# Tuning a minibinder against a Janibacter DUF2249 protein

The target is a DUF2249 domain-containing protein from Janibacter: MTETNLQMAEDIPALDVRPIPRAIRHATVIGALSAIRPGRSLDLVAPHDPQPLLRQVEGLEPGVWSVEYLVEGPEAWTLRLTRAA

The starting design is a 63-residue minibinder: PSPERIRSHLAARRWIRRTLRRGGHVNARFLARILPFFDRFVAEYATPEQEAESAEEEEAEEQ

In silico complex, binder last:
Amino acid sequence: MTETNLQMAEDIPALDVRPIPRAIRHATVIGALSAIRPGRSLDLVAPHDPQPLLRQVEGLEPGVWSVEYLVEGPEAWTLRLTRAA
Amino acid sequence: PSPERIRSHLAARRWIRRTLRRGGHVNARFLARILPFFDRFVAEYATPEQEAESAEEEEAEEQ
């Protein structure tokens, strides 16, 4: 549990894209992000730094998502995407 | 949305539905929560022909 503001267990869902077929990863993530309410976050686990995905998300919803890298590889990347609006 | 984006969302929707039917997937609970968002996207943007084609592909994938 975090030490700040006492977070409840289930605050941040995680989506591991590695078992998702490559052809549908971007669509699956984008659909998942539409389910996240403002002020909430999604943790994304990927096999590579997902810069192309992040560019697509920014293009679709400019200024909506902030990104924090929790794990920066090289084997797996974990990113926390927080919805500002 | 582009025709490619519509097709990829249809493909993602098929994969999610198949995965939930089979069970046991590490993402299963999360996939179940996001499926309605794919249903709405498809209903809003896909043509009846695209939906029919996707349904035929889903039936073929079950066998």

The site spans a target strand (A14 to D16), a loop (P19 to I24) and a helix (A27 to A35). The binder covers it with two helices and their connecting loop.

Each design modifies the parent sequence, meaning the best one so far. All structures, and all gains, losses and ties, are computed rather than measured.

## 1. Positions 12 and 37

Consider A to T at position 12 with F to N at position 37. Predicted affinity falls. In the parent sequence, A12 meets target I24 and F37 covers target S34 and A35. Both replacements add polarity, which may suit those contacts poorly, but no reliable complex emerges to show it.

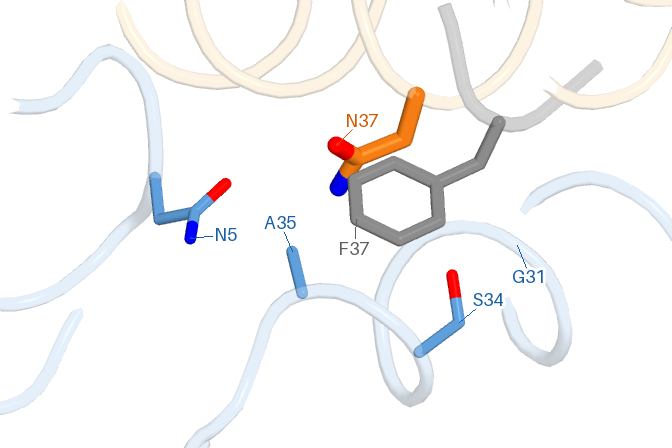
F to N at position 37, with the old side chain gray, the new one orange, and target N5, G31, S34 and A35 blue. Throughout, dashed lines are the polar contacts of just the one model drawn; the text goes by what most predictions agree on, which may be fewer bonds.

## 2. Positions 8 and 37

Here's what S to E at position 8 and F to Y at position 37 do: they raise predicted affinity. Where S8 only grazed the target, the longer glutamate rests against target A27 and hydrogen-bonds to its backbone. Y37 keeps target S34 and trades A35 for G31, while binder F38 loses target T28. Either replacement could drive the gain, and both carry forward.

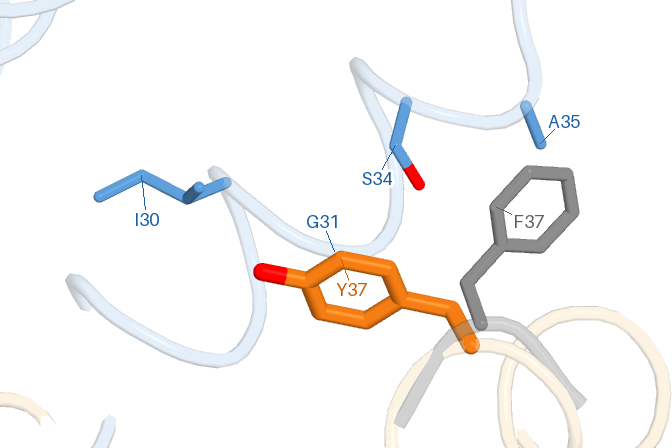
F to Y at position 37, beside target I30, G31, S34 and A35.

## 3. Positions 15 and 34

Next come W to V at position 15 and I to V at position 34. The prediction is much weaker binding, with no dependable placement of the binder. W15 had spanned target I20, P21 and I24, and I34 had met target G31 and A32. Shrinking both probably sacrifices hydrophobic contact.

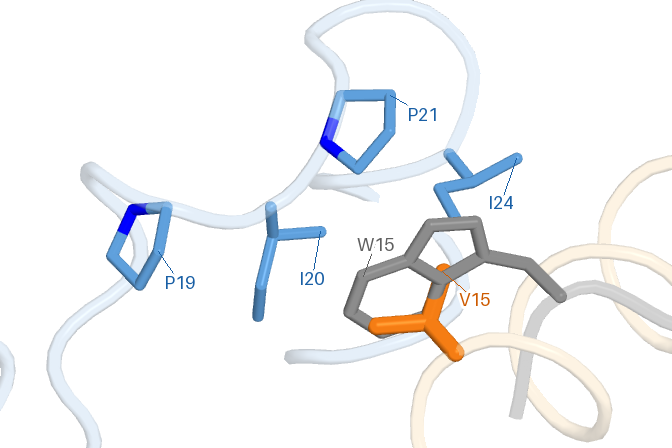
W to V at position 15, near target P19, I20, P21 and I24.

## 4. Position 5

The verdict on R to L at position 5 is reduced predicted binding. Arginine lies against target L60, whereas leucine finds no lasting partner. This position may prefer a long or positively charged side chain.

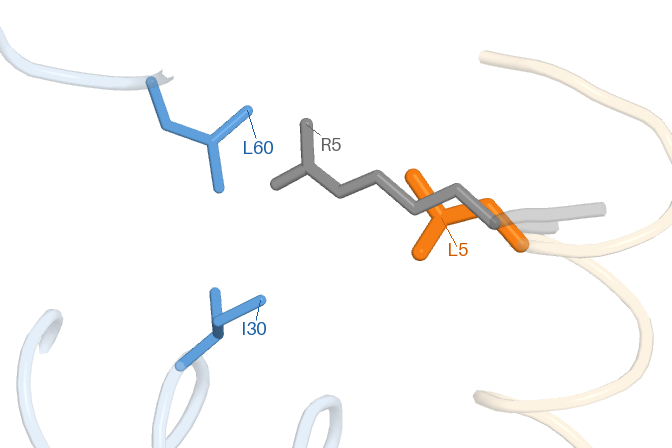
R to L at position 5, with target I30 and L60.

## 5. Positions 34 and 37

The design with I to L at position 34 and Y to F at position 37 is modelled as a far poorer binder. The parent residues cover target G31, A32 and S34, but the new complex is too uncertain to read. Since the starting design accommodates F37, suspicion falls on leucine's different branching, though it is never tested alone.

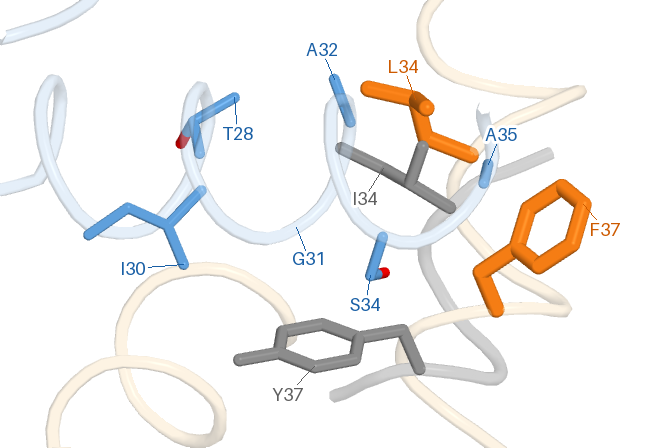
I to L at position 34 and Y to F at position 37, around target G31, A32 and S34.

## 6. Positions 8 and 15

Consider E to Y at position 8 with W to I at position 15. Expected affinity drops sharply. Together they remove the glutamate bonded to target A27 and the broad ring over target I20, P21 and I24. With no trustworthy complex, their separate effects stay unclear.

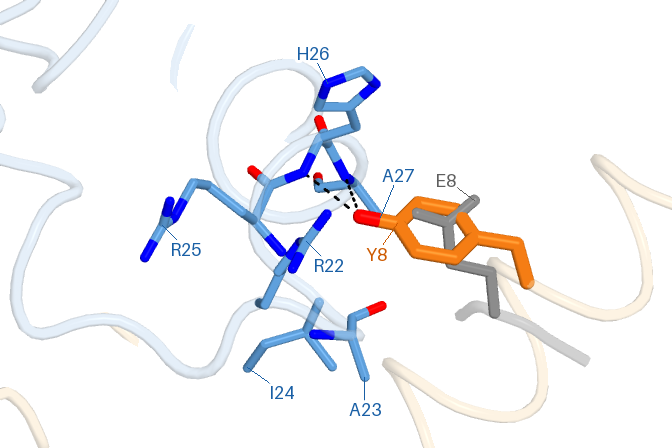
E to Y at position 8, alongside target R22 through A27.

## 7. Position 25

Here's what H to S at position 25 does: it leaves predicted affinity about level. In the parent sequence this loop histidine only brushes target P19, so little seems lost when serine makes no stable contact. H25 stays.

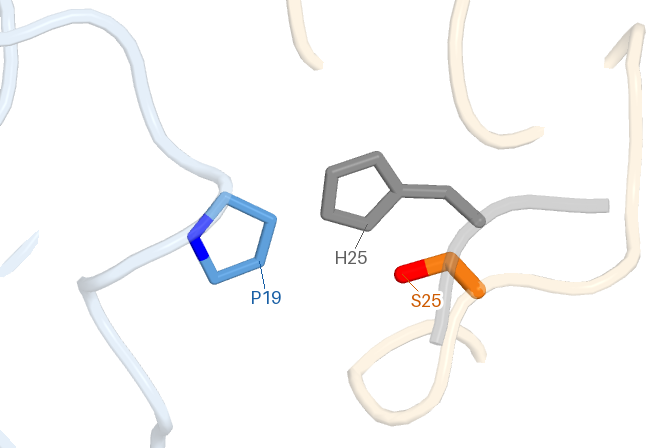
H to S at position 25, next to target P19.

## 8. Positions 8 and 38

For E to Q at position 8 with F to H at position 38, the prediction is greatly reduced binding, without a credible bound arrangement. E8 had hydrogen-bonded to target A27, and F38 had lain over target A27 and G31. A smaller, more polar ring may cover that surface badly, although losing glutamate could also matter.

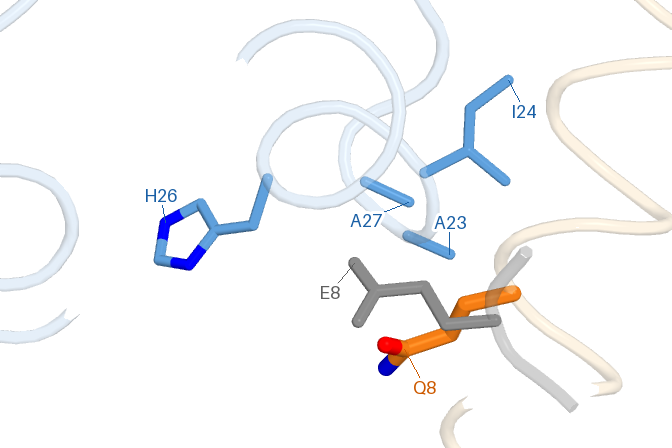
E to Q at position 8, near target A23, I24, H26 and A27.

## 9. Positions 30 and 37

The verdict on F to Y at position 30 with Y to T at position 37 is essentially unchanged predicted binding. Y30 keeps target P13 and L42 and exchanges A14 for L15 and A32. T37 keeps target G31 but loses S34. Binder F38 gains target T28, and binder I34 loses target G31. These shifts may balance out, and neither replacement is kept.

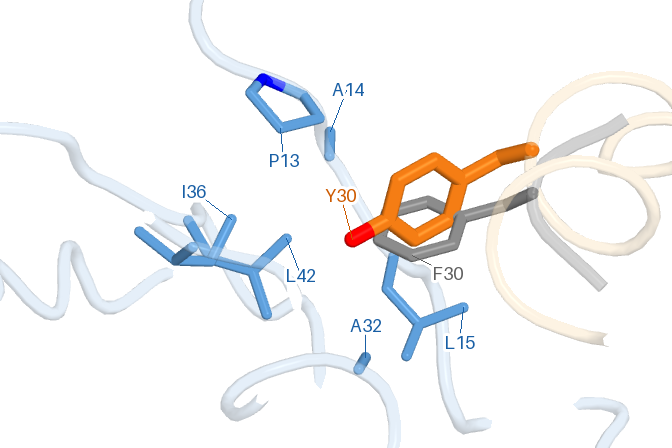
F to Y at position 30, among target P13, A14, L15, A32 and L42.

## 10. Positions 33 and 34

The design with R to V at position 33 and I to V at position 34 is predicted to be a weaker binder. R33 skimmed target A35, while V33 meets target L6. V34 retains target G31 and A32, and binder F38 gains target T28. These contacts do not explain the decline.

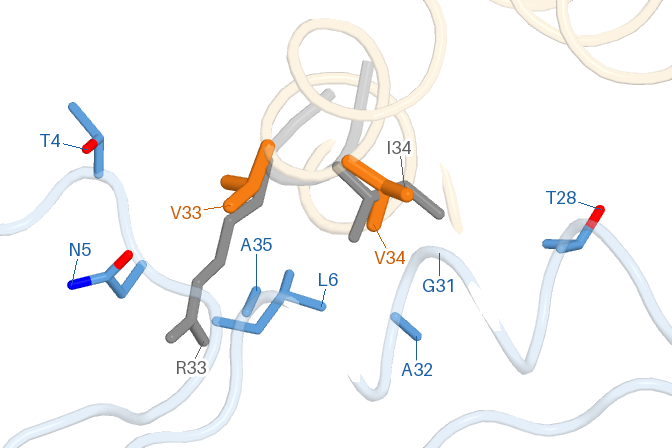
R to V at position 33 and I to V at position 34, with target L6, G31, A32 and A35.

## 11. Positions 9 and 30

Consider H to F at position 9 with F to L at position 30. Predicted affinity rises substantially. F9 keeps histidine's contact with target A27 and adds I30, plausibly a better match for these nonpolar residues. Binder L30 settles on target L15 in place of P13, A14 and L42, and binder N27 gains contact with target D16. The credit cannot be divided, and both replacements join the parent sequence.

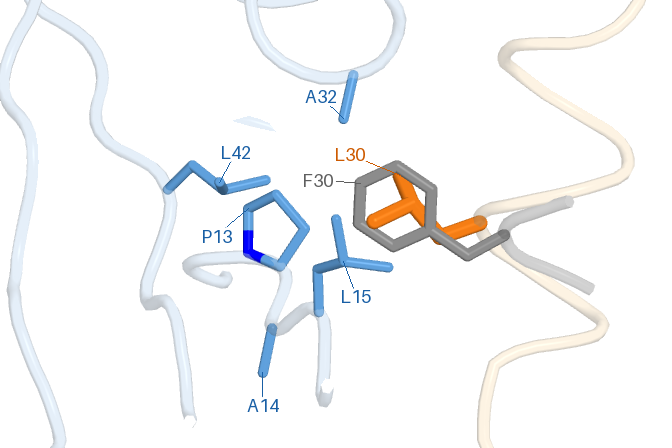
F to L at position 30, among target P13, A14, L15, A32 and L42.

## 12. Position 5

Here's what R to K at position 5 does: it raises computed affinity, so K5 is kept. Lysine gives up target L60 and only grazes Q56, so its own contacts explain little. The benefit may be indirect, since binder E8's contact and hydrogen bond with target A27, absent from the parent's latest model, reappear. Unlike leucine, lysine also preserves the positive charge.

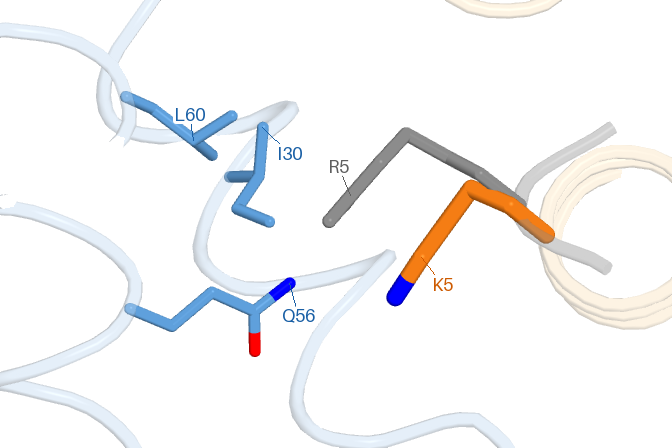
R to K at position 5, with target I30, Q56 and L60.

## 13. Positions 8 and 37

Next come E to D at position 8 and Y to V at position 37. The prediction is stronger binding, and both carry forward. The shorter D8 loses the hydrogen bond to target A27 and just skims I24 and A27. V37 keeps target G31 but drops S34. Binder I34 loses target G31, while binder F38 regains target T28. Similar shifts accompany a tie in design 9, so the contacts leave this gain unexplained.

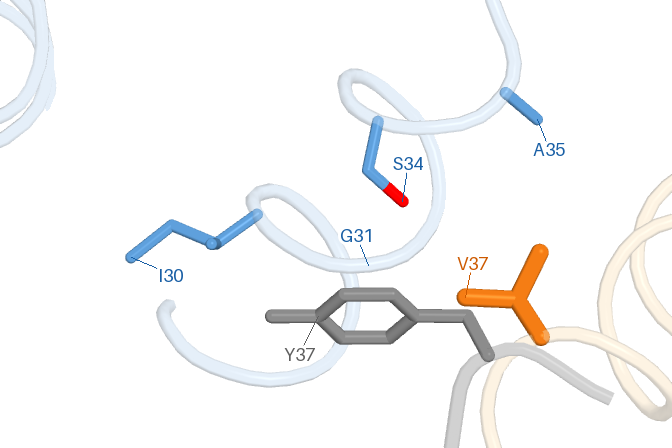
Y to V at position 37, beside target I30, G31, S34 and A35.

## 14. Positions 11 and 26

The verdict on A to M at position 11 with V to F at position 26 is greatly reduced predicted binding. Both old residues had only glancing contacts. Now M11 presses against target I24, and F26 against target D16. Added contact need not help: the bulk may crowd the interface, or the ring may shield the charged aspartate from water.

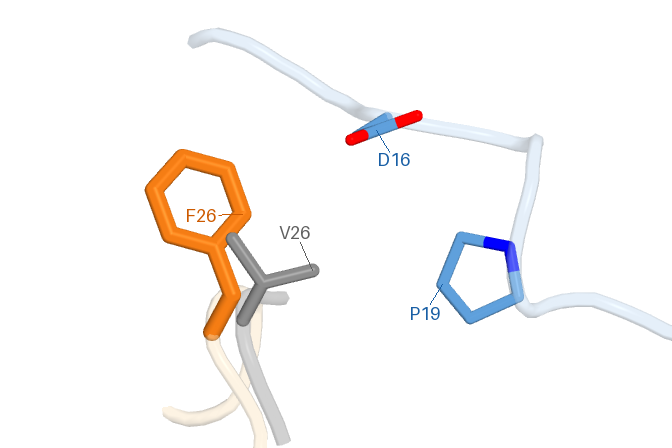
V to F at position 26, near target D16 and P19.

## 15. Position 15

The design with W to I at position 15 is modelled as a much weaker binder. Isoleucine still reaches target P21 and I24 but loses I20. Because this replacement stands alone, it suggests that hydrophobicity is not enough and that this target loop needs tryptophan's breadth.

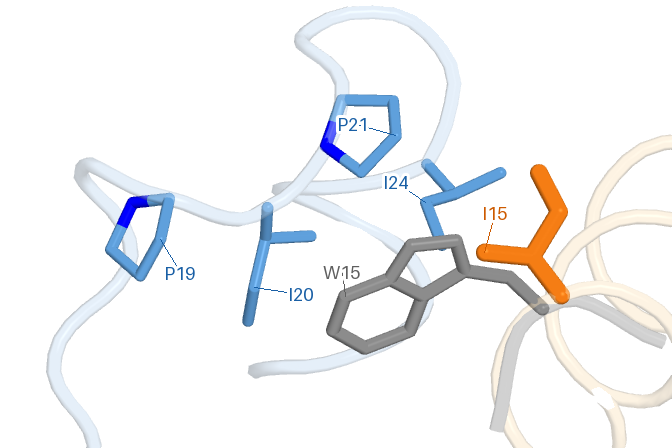
W to I at position 15, near target P19, I20, P21 and I24.

## 16. Position 30

Consider L to M at position 30. Predicted affinity stays about the same. Flexible methionine keeps target L15 and adds P13 and L42, but the wider reach brings no apparent benefit. L30 stays.

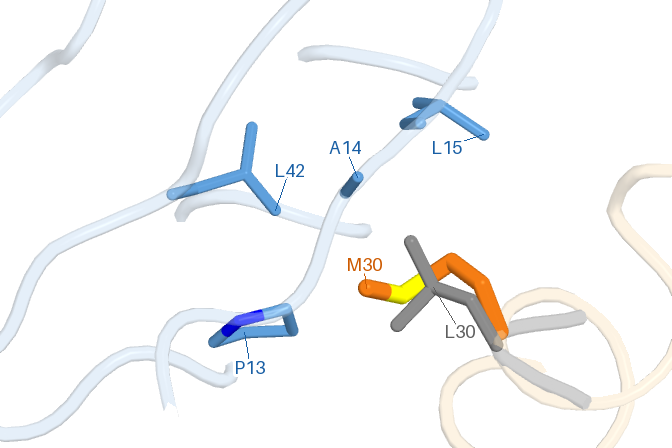
L to M at position 30, among target P13, A14, L15 and L42.

## What this target wants

Design 13 is the best overall, with a confidently modelled interface and far better predicted binding than the start. It carries K5, D8, F9, L30 and V37: PSPEKIRDFLAARRWIRRTLRRGGHVNARLLARILPVFDRFVAEYATPEQEAESAEEEEAEEQ

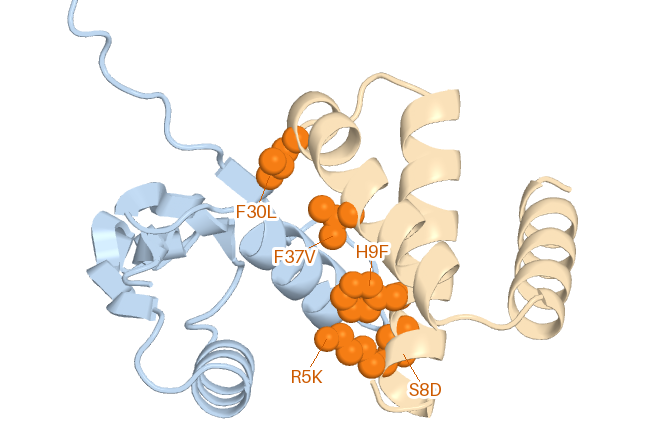
The final complex, with the target pale blue, the binder pale orange and side chains that differ from the start as orange spheres.

The predictions favor a largely hydrophobic binder face. The clearest requirement is W15, spread across target I20, P21 and I24. Aromatic F9 and F38 cover target A27 and G31, whose small size leaves room for rings, while I34 and V37 meet target A32 and G31 respectively. Evidence for those four binder positions comes only from paired replacements. At the target strand, binder L30 suffices against L15, and binder N27, never varied, hydrogen-bonds to the backbone of D16.

At the binder's edges, the predictions favor lysine at position 5 and accept an acidic residue at 8, even without its hydrogen bond. They argue against small aliphatic residues at 15 and leucine at 5. More tentatively, they discourage replacing I34, making position 38 polar, or adding bulk at 11 and 26 together.